# Antibody Fv design review: the TrfB-related DNA-binding protein of unclassified Ideonella

Target sequence: MKMTEAQFDCIAELIRSKDPARQGARLVLLHDVPNAEAARSVGVTPQSVHRATKRFVEVHERLRRLYK

Starting Fv, numbered sequentially along each chain: VH: EVKLEESGGGLVQPGGSMKLSCVASGFTDTYYAMNWVRQSPEKGLEWVAEINDALNPPVTYYAESVKGRFTISSDKSKRSVYLQMNNLRAEDTGIYFCSLRIKGHEYWGQGTLVTVSS VL: QAVVTQESALTTSPGETVTLTCRSSTGAITEADDANWVQEKPDHLFTGLIGGTTKRIPGVPARFSGSLIGDKAALTITGAQTDDEAIYFCALLYILDYVFGGGTKLTVL

Modelled complex:
Amino acid sequence: MKMTEAQFDCIAELIRSKDPARQGARLVLLHDVPNAEAARSVGVTPQSVHRATKRFVEVHERLRRLYK
Amino acid sequence: EVKLEESGGGLVQPGGSMKLSCVASGFTDTYYAMNWVRQSPEKGLEWVAEINDALNPPVTYYAESVKGRFTISSDKSKRSVYLQMNNLRAEDTGIYFCSLRIKGHEYWGQGTLVTVSS
Amino acid sequence: QAVVTQESALTTSPGETVTLTCRSSTGAITEADDANWVQEKPDHLFTGLIGGTTKRIPGVPARFSGSLIGDKAALTITGAQTDDEAIYFCALLYILDYVFGGGTKLTVL
Repeated sequence: MKMTEAQFDCIAELIRSKDPARQGARLVLLHDVPNAEAARSVGVTPQSVHRATKRFVEVHERLRRLYK
Repeated sequence: EVKLEESGGGLVQPGGSMKLSCVASGFTDTYYAMNWVRQSPEKGLEWVAEINDALNPPVTYYAESVKGRFTISSDKSKRSVYLQMNNLRAEDTGIYFCSLRIKGHEYWGQGTLVTVSS
Repeated sequence: QAVVTQESALTTSPGETVTLTCRSSTGAITEADDANWVQEKPDHLFTGLIGGTTKRIPGVPARFSGSLIGDKAALTITGAQTDDEAIYFCALLYILDYVFGGGTKLTVL
């Protein structure tokens, strides 16, 4: 199930995620941009965006289980 | 259906200039990148340039072989991309394809032939 | 500059499963990377097949799939058909570059 904009913004605040990696993660998770393309767009490494998206997904999944 | 249509190719002498155009249609996405890729018997497929004008300012990239000679530009309202080619050389001869990347998916035009010869 | 390496040619038969591979000179291709697969048929007809390493482009037959195998990206055709005879290119998206392999000529006999 796809993360909403509001869920993304909430998680970003909670984990103190910052640009440019945050914007890379936004492109991947909200706009279905592949990881390396997102990284190139925001000027960071693919690994940086990959780590950021994993953090967002991990937190999102934990929250979904808690509020079930 | 996504469609791409290139134009502007032809015969040009070394040192000359040429401008290619490509119009894309059949999609509603606002985040996309457009590319020029060329094909020649000697080098196979070679990426030339990319523009992403969903960003402000637009972000452009060039293959090292064309930096300083080629300029990619776009008109977002027309869903169009252009390639201005200056100081053309024989090794620039090839079929130039426009391609569109949306959510990682690449769509290709049918190409336009550029011949650089005396 | 990075080099993308593919098999130059492969032969298969109708109904067989065949896998084409794609290797980066800069290291392993991982989940963080994007490998794209494009088919060329005569006369210079290019059709995108796979984007983002694993995602089939809409309209592409289900027999085409993309994956990672070891350090490489792979295109697998499950149940090859005679009209799958074509040249298949892998392209890797680097930070400042977009690099195509030399292409794999697939023959289906």

Every structure and binding outcome here is a computed prediction, with no experimental measurement behind it.

## 1. Heavy-chain A54L and light-chain A32F

Heavy-chain A54L with light-chain A32F improves predicted binding over the starting design. Heavy-chain A54 has no stable contact, whereas leucine reaches target L27, V33, E37 and S41. Light-chain F32 keeps alanine's contacts with target P46 and H50 and adds Q47, but loses a backbone hydrogen bond to N35. Both larger side chains plausibly bury more nonpolar surface, though neither can be credited separately. This candidate becomes the template, the best design so far and the basis for further mutations.

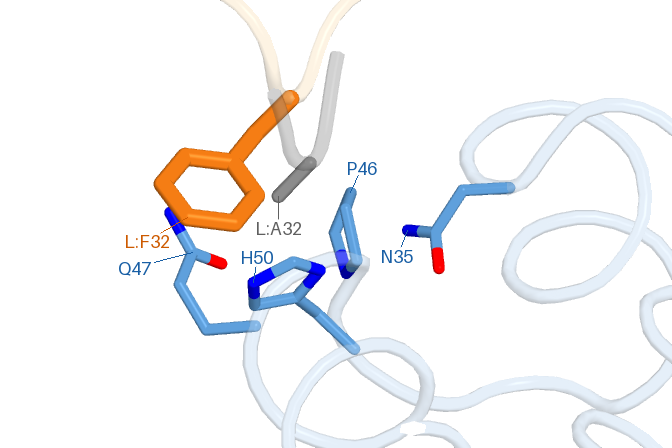
Light-chain A32F with target N35, P46, Q47 and H50, showing the old side chain in gray, the new in orange and target residues in blue. Throughout, dashed lines are the polar contacts of just the one model drawn; the description keeps to bonds found in a majority of the models.

## 2. Heavy-chain N52D

Heavy-chain N52D comes out ahead in the prediction. Asparagine only brushes target E37, R40 and S41, while aspartate forms a hydrogen bond to S41. The two are similar in size, so the gain may reflect the carboxylate being a better acceptor for the serine hydroxyl. The mutation joins the template.

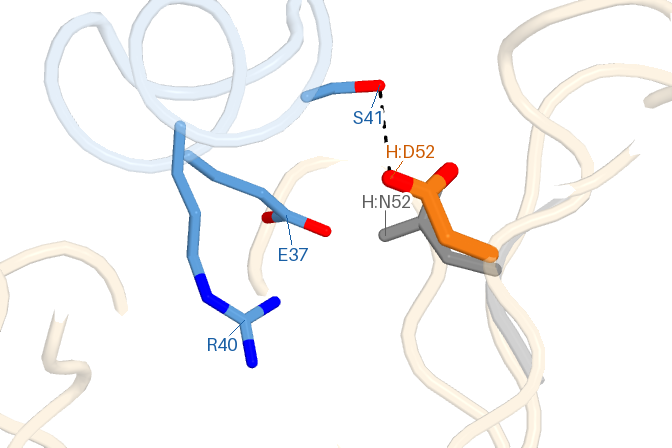
Heavy-chain N52D beside target E37, R40 and S41.

## 3. Light-chain G52L

Light-chain G52L is predicted to weaken binding and is dropped. Leucine rests against target P34, which glycine hardly reaches, and heavy-chain Y31 and L55 gain contacts. However, heavy-chain K103 loses its packing and salt bridge with target D32. The added bulk may shift the fit, but the contacts do not settle the cause.

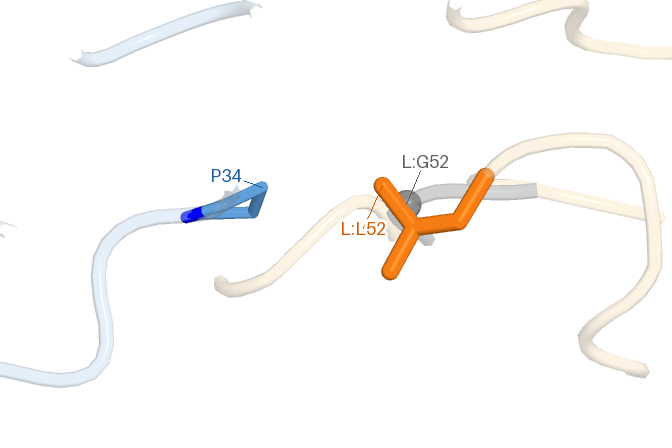
Light-chain G52L with target P34.

## 4. Light-chain F32G

With light-chain F32G, predicted binding is much weaker. Glycine makes backbone hydrogen bonds with target N35 and A36 but gives up the ring's contacts with P46, Q47 and H50. Covering this helical patch seems worth more than those bonds, even with light-chain E31 now touching target H50. The template keeps phenylalanine.

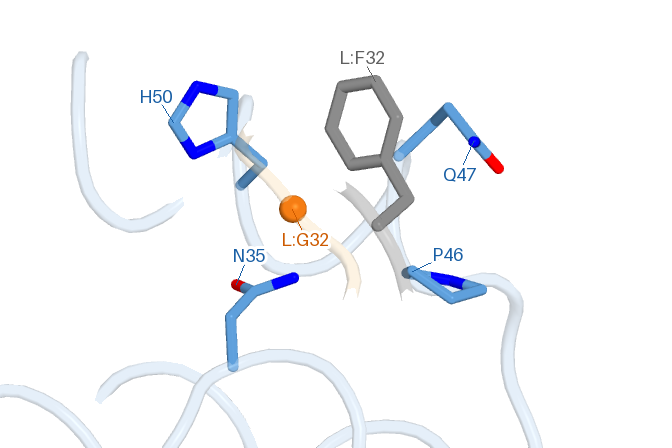
Light-chain F32G with target N35, P46, Q47 and H50.

## 5. Heavy-chain Y31Q and L54A

Combining heavy-chain Y31Q and L54A gives a far poorer predicted binder, and neither is kept. Glutamine still lies against target L27 and H31, as tyrosine does, while alanine loses leucine's hold on L27, V33, E37 and S41. Uncovering that partly hydrophobic surface is a likely cause, although removing the aromatic ring may also contribute.

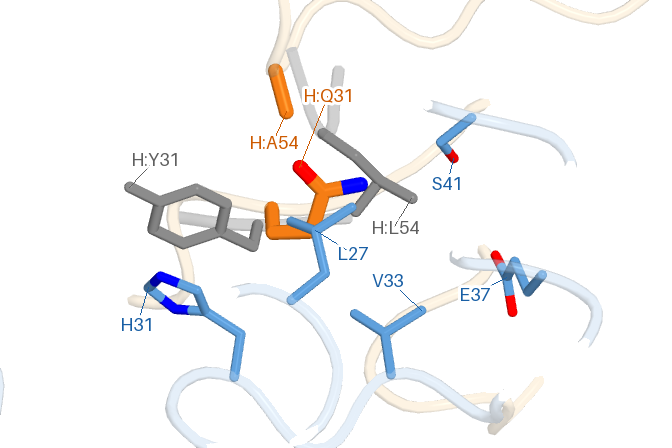
Heavy-chain L54A and Y31Q with target L27, H31, V33, E37 and S41.

## 6. Light-chain L93G

Light-chain L93G falls far behind in the prediction. Leucine sits against target E37 and R40, and glycine makes no lasting contact. These charged target residues have nonpolar stems, and shielding them probably accounts for the leucine's value. Glycine may also loosen the CDR-L3 loop. Leucine stays.

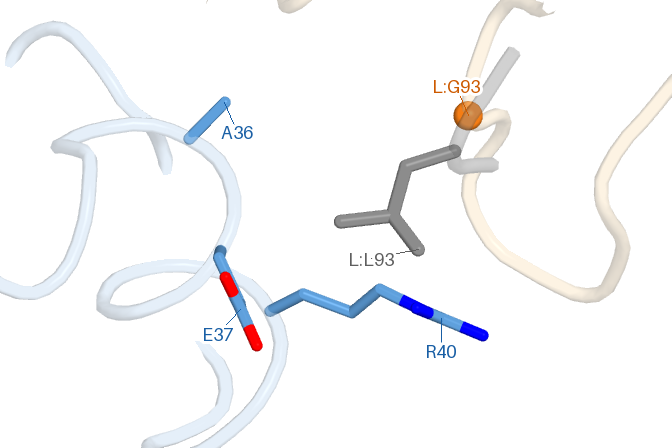
Light-chain L93G near target A36, E37 and R40.

## 7. Light-chain D34N

Predicted binding is essentially unchanged by light-chain D34N. Aspartate places a negative charge near target E37, while neutral asparagine just grazes P34 and A36. Removing the like charge brings no clear benefit, suggesting that the repulsion costs little. The template stands.

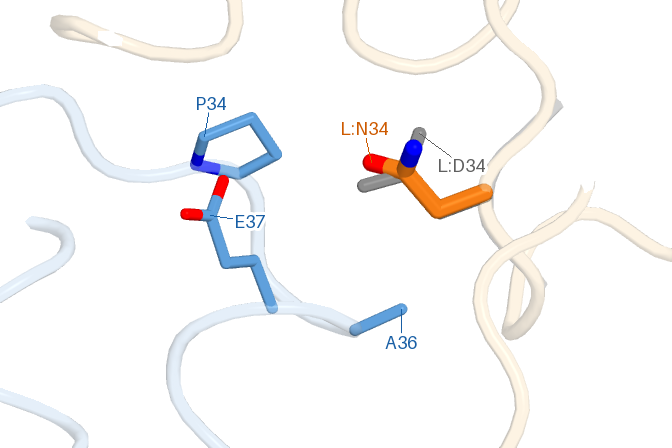
Light-chain D34N with target P34, A36 and E37.

## 8. Light-chain D33N and D97F

Light-chain D33N and D97F together come out about level in the prediction and are not adopted. Position 33 skims target A36 either way, and phenylalanine at 97 loses a faint contact with target R40. Light-chain D34 gains contacts with target A36 and E37. Both mutated side chains appear peripheral, though opposing effects could cancel.

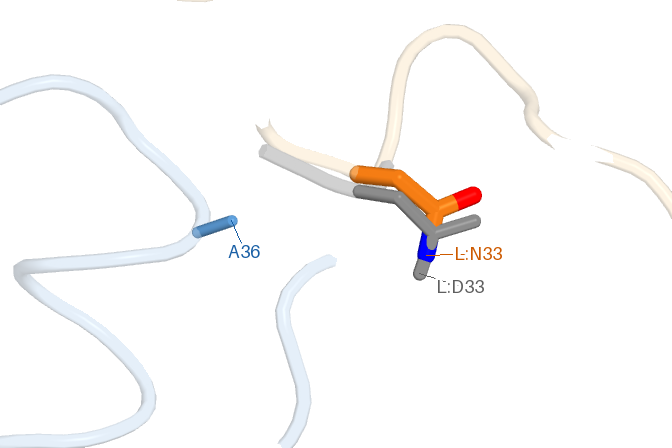
Light-chain D33N beside target A36.

## 9. Light-chain I95S

Light-chain I95S is predicted to strengthen binding and enters the template. Serine itself scarcely meets target R40. The backbone hydrogen bond to R40 passes from light-chain position 95 to L96, and light-chain Y98 settles against that arginine. Light-chain L93 trades target E37 for A36, while the salt bridge from heavy-chain K103 to target D32 disappears. The benefit probably comes indirectly, from CDR-L3 rearranging around the arginine.

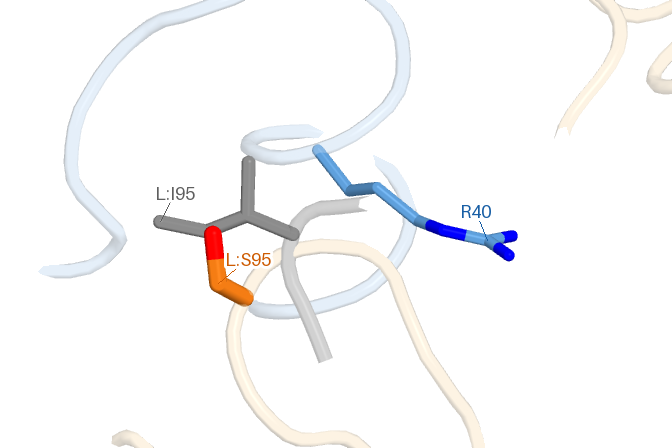
Light-chain I95S with target R40.

## 10. Heavy-chain Y31D and light-chain L93Y

Heavy-chain Y31D plus light-chain L93Y sharply reduces predicted binding, so both are discarded. Aspartate exchanges packing against target L27 and H31 for a hydrogen bond to H31. The new tyrosine hydrogen-bonds to target E37 and still touches R40, but leaves A36, and light-chain L96 and Y98 lose their contacts with the arginine. The new polar bonds apparently cannot repay the disrupted packing. Either mutation, or both, could be responsible.

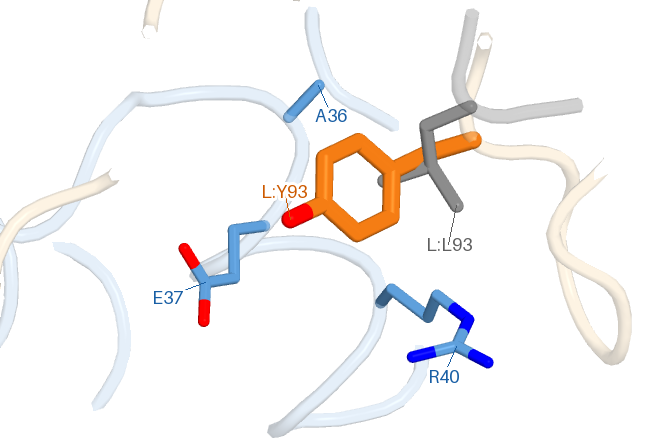
Light-chain L93Y with target A36, E37 and R40.

## 11. Light-chain Y94G

Light-chain Y94G makes little difference to predicted binding. Tyrosine has no consistent target contact, and glycine only brushes R40. Light-chain L96 and Y98 release that arginine, while light-chain D97 gains a backbone hydrogen bond to it and other packing appears nearby. These changes may offset each other. The template retains tyrosine.

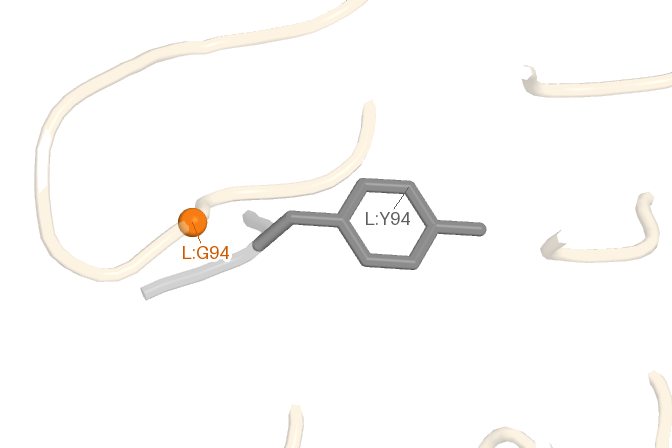
Light-chain Y94G, with no target residue close enough to draw.

## 12. Heavy-chain D29S

The heavy-chain D29S candidate roughly ties with the template in the prediction and does not replace it. Neither side chain at this CDR-H1 position engages the target steadily. Heavy-chain K103 regains its salt bridge with target D32 without evident benefit, which suggests that this pairing matters little.

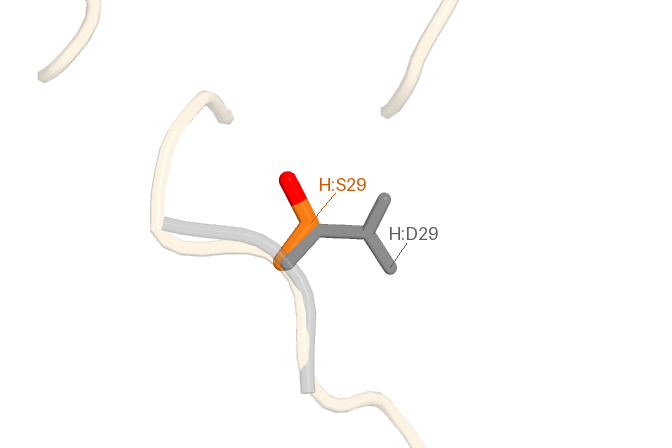
Heavy-chain D29S, with no target residue near enough to show.

## 13. Heavy-chain L54T

Predicted binding is weaker with heavy-chain L54T. Leucine spans target L27, V33 and E37, whereas the shorter, more polar threonine makes only a glancing contact with S41. This single mutation supports the inference that position 54 needs hydrophobic reach. Leucine remains in the template.

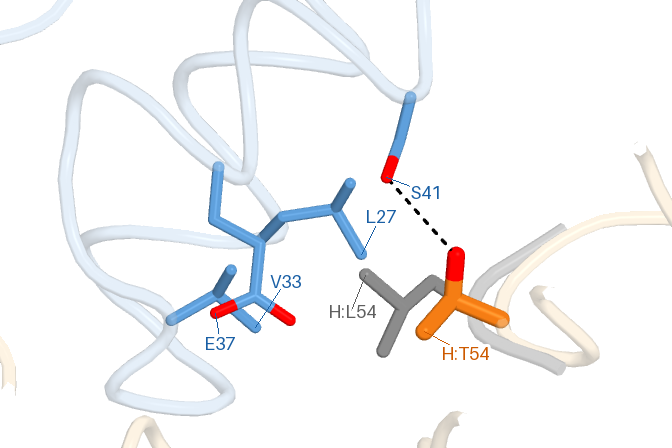
Heavy-chain L54T with target L27, V33, E37 and S41.

## 14. Light-chain F32H and D34E

Light-chain F32H with D34E comes out behind in the prediction and is set aside. Histidine preserves the contacts with target Q47 and H50 but loses P46. Glutamate reaches target P34 and presses against E37, still pairing like charges. Poorer coverage of the proline or closer contact between the acids could explain the loss.

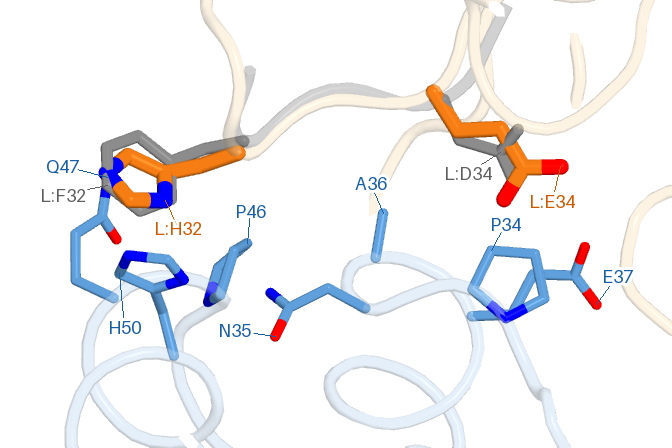
Light-chain F32H and D34E with target P34, E37, P46, Q47, H50 and their neighbors.

## 15. Light-chain S95Q

Light-chain S95Q leaves predicted binding about where it was. Glutamine, like serine, makes only marginal contact with target R40, so the position seems to tolerate polar side chains of different lengths. Serine is carried forward.

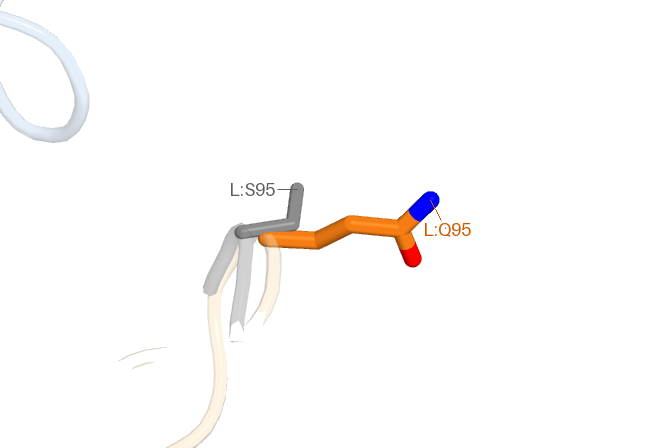
Light-chain S95Q, with no target residue within drawing range.

## 16. Heavy-chain L54P and light-chain L96N

The candidate carrying heavy-chain L54P and light-chain L96N is a poorer predicted binder, and the template stands. Proline loses the contacts with target L27, V33 and E37, and neighboring heavy-chain L55 leaves target V42. Light-chain N96 retains the backbone hydrogen bond to target R40. Proline is therefore the likelier cause, although its effect is not isolated.

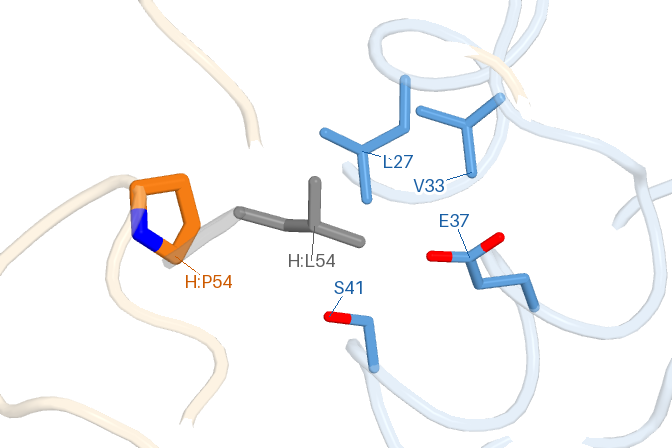
Heavy-chain L54P with target L27, V33, E37 and S41.

## 17. Heavy-chain E50L

Heavy-chain E50L greatly weakens predicted binding and is rejected. Glutamate forms a salt bridge with target R40, while leucine merely rests against it. Heavy-chain L54 and L55 also lose target E37 and V42, respectively. The charge pair appears to be worth much more than any relief from having an acid near target E37.

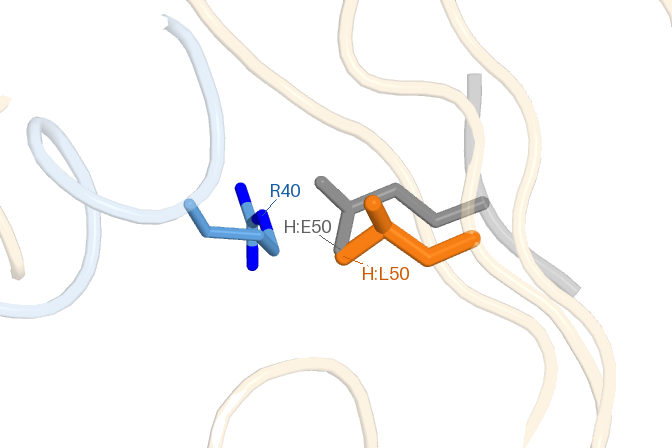
Heavy-chain E50L beside target R40.

## The resulting design and what the target favors

The best design is candidate 9, which carries heavy-chain N52D and A54L and light-chain A32F and I95S. Its predicted binding is far stronger than that of the starting Fv, and its interface is modelled with confidence.

Final sequence: VH: EVKLEESGGGLVQPGGSMKLSCVASGFTDTYYAMNWVRQSPEKGLEWVAEIDDLLNPPVTYYAESVKGRFTISSDKSKRSVYLQMNNLRAEDTGIYFCSLRIKGHEYWGQGTLVTVSS VL: QAVVTQESALTTSPGETVTLTCRSSTGAITEFDDANWVQEKPDHLFTGLIGGTTKRIPGVPARFSGSLIGDKAALTITGAQTDDEAIYFCALLYSLDYVFGGGTKLTVL

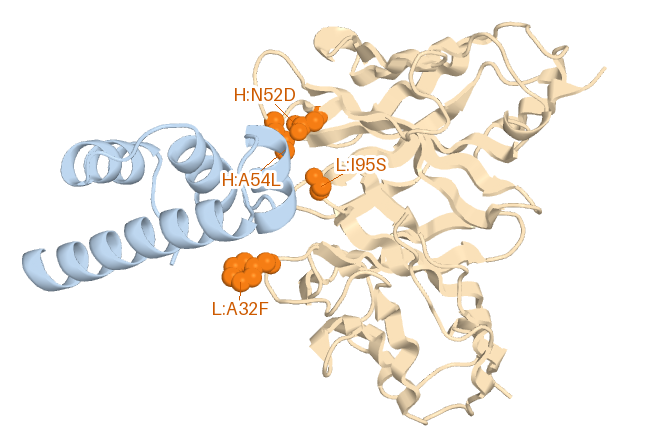
The whole final complex, with the target in pale blue, the binder in pale orange and side chains that differ from the start as orange spheres.

The predictions favor nonpolar coverage of two target patches: leucine at heavy-chain 54 over L27 and V33, and phenylalanine at light-chain 32 over P46, Q47 and H50. Heavy-chain Y31 and L55 extend the first patch, though their individual contributions are untested.

Around target E37, R40 and S41, they favor matched polar partners with close packing. Heavy-chain E50 supplies the acid for the arginine, heavy-chain D52 bonds to the serine, and light-chain L93 provides aliphatic cover. Heavy-chain R101 pairs with target E37 but is never varied. A polar residue at light-chain 95 is preferred to isoleucine, possibly through loop shape.

The changes to avoid are shortening heavy-chain L54, stripping the side chain from light-chain F32 or L93, making heavy-chain E50 nonpolar, and adding leucine's bulk at light-chain 52. Removing peripheral acids offers no clear predicted gain, and extra hydrogen bonds seem a poor trade for established packing.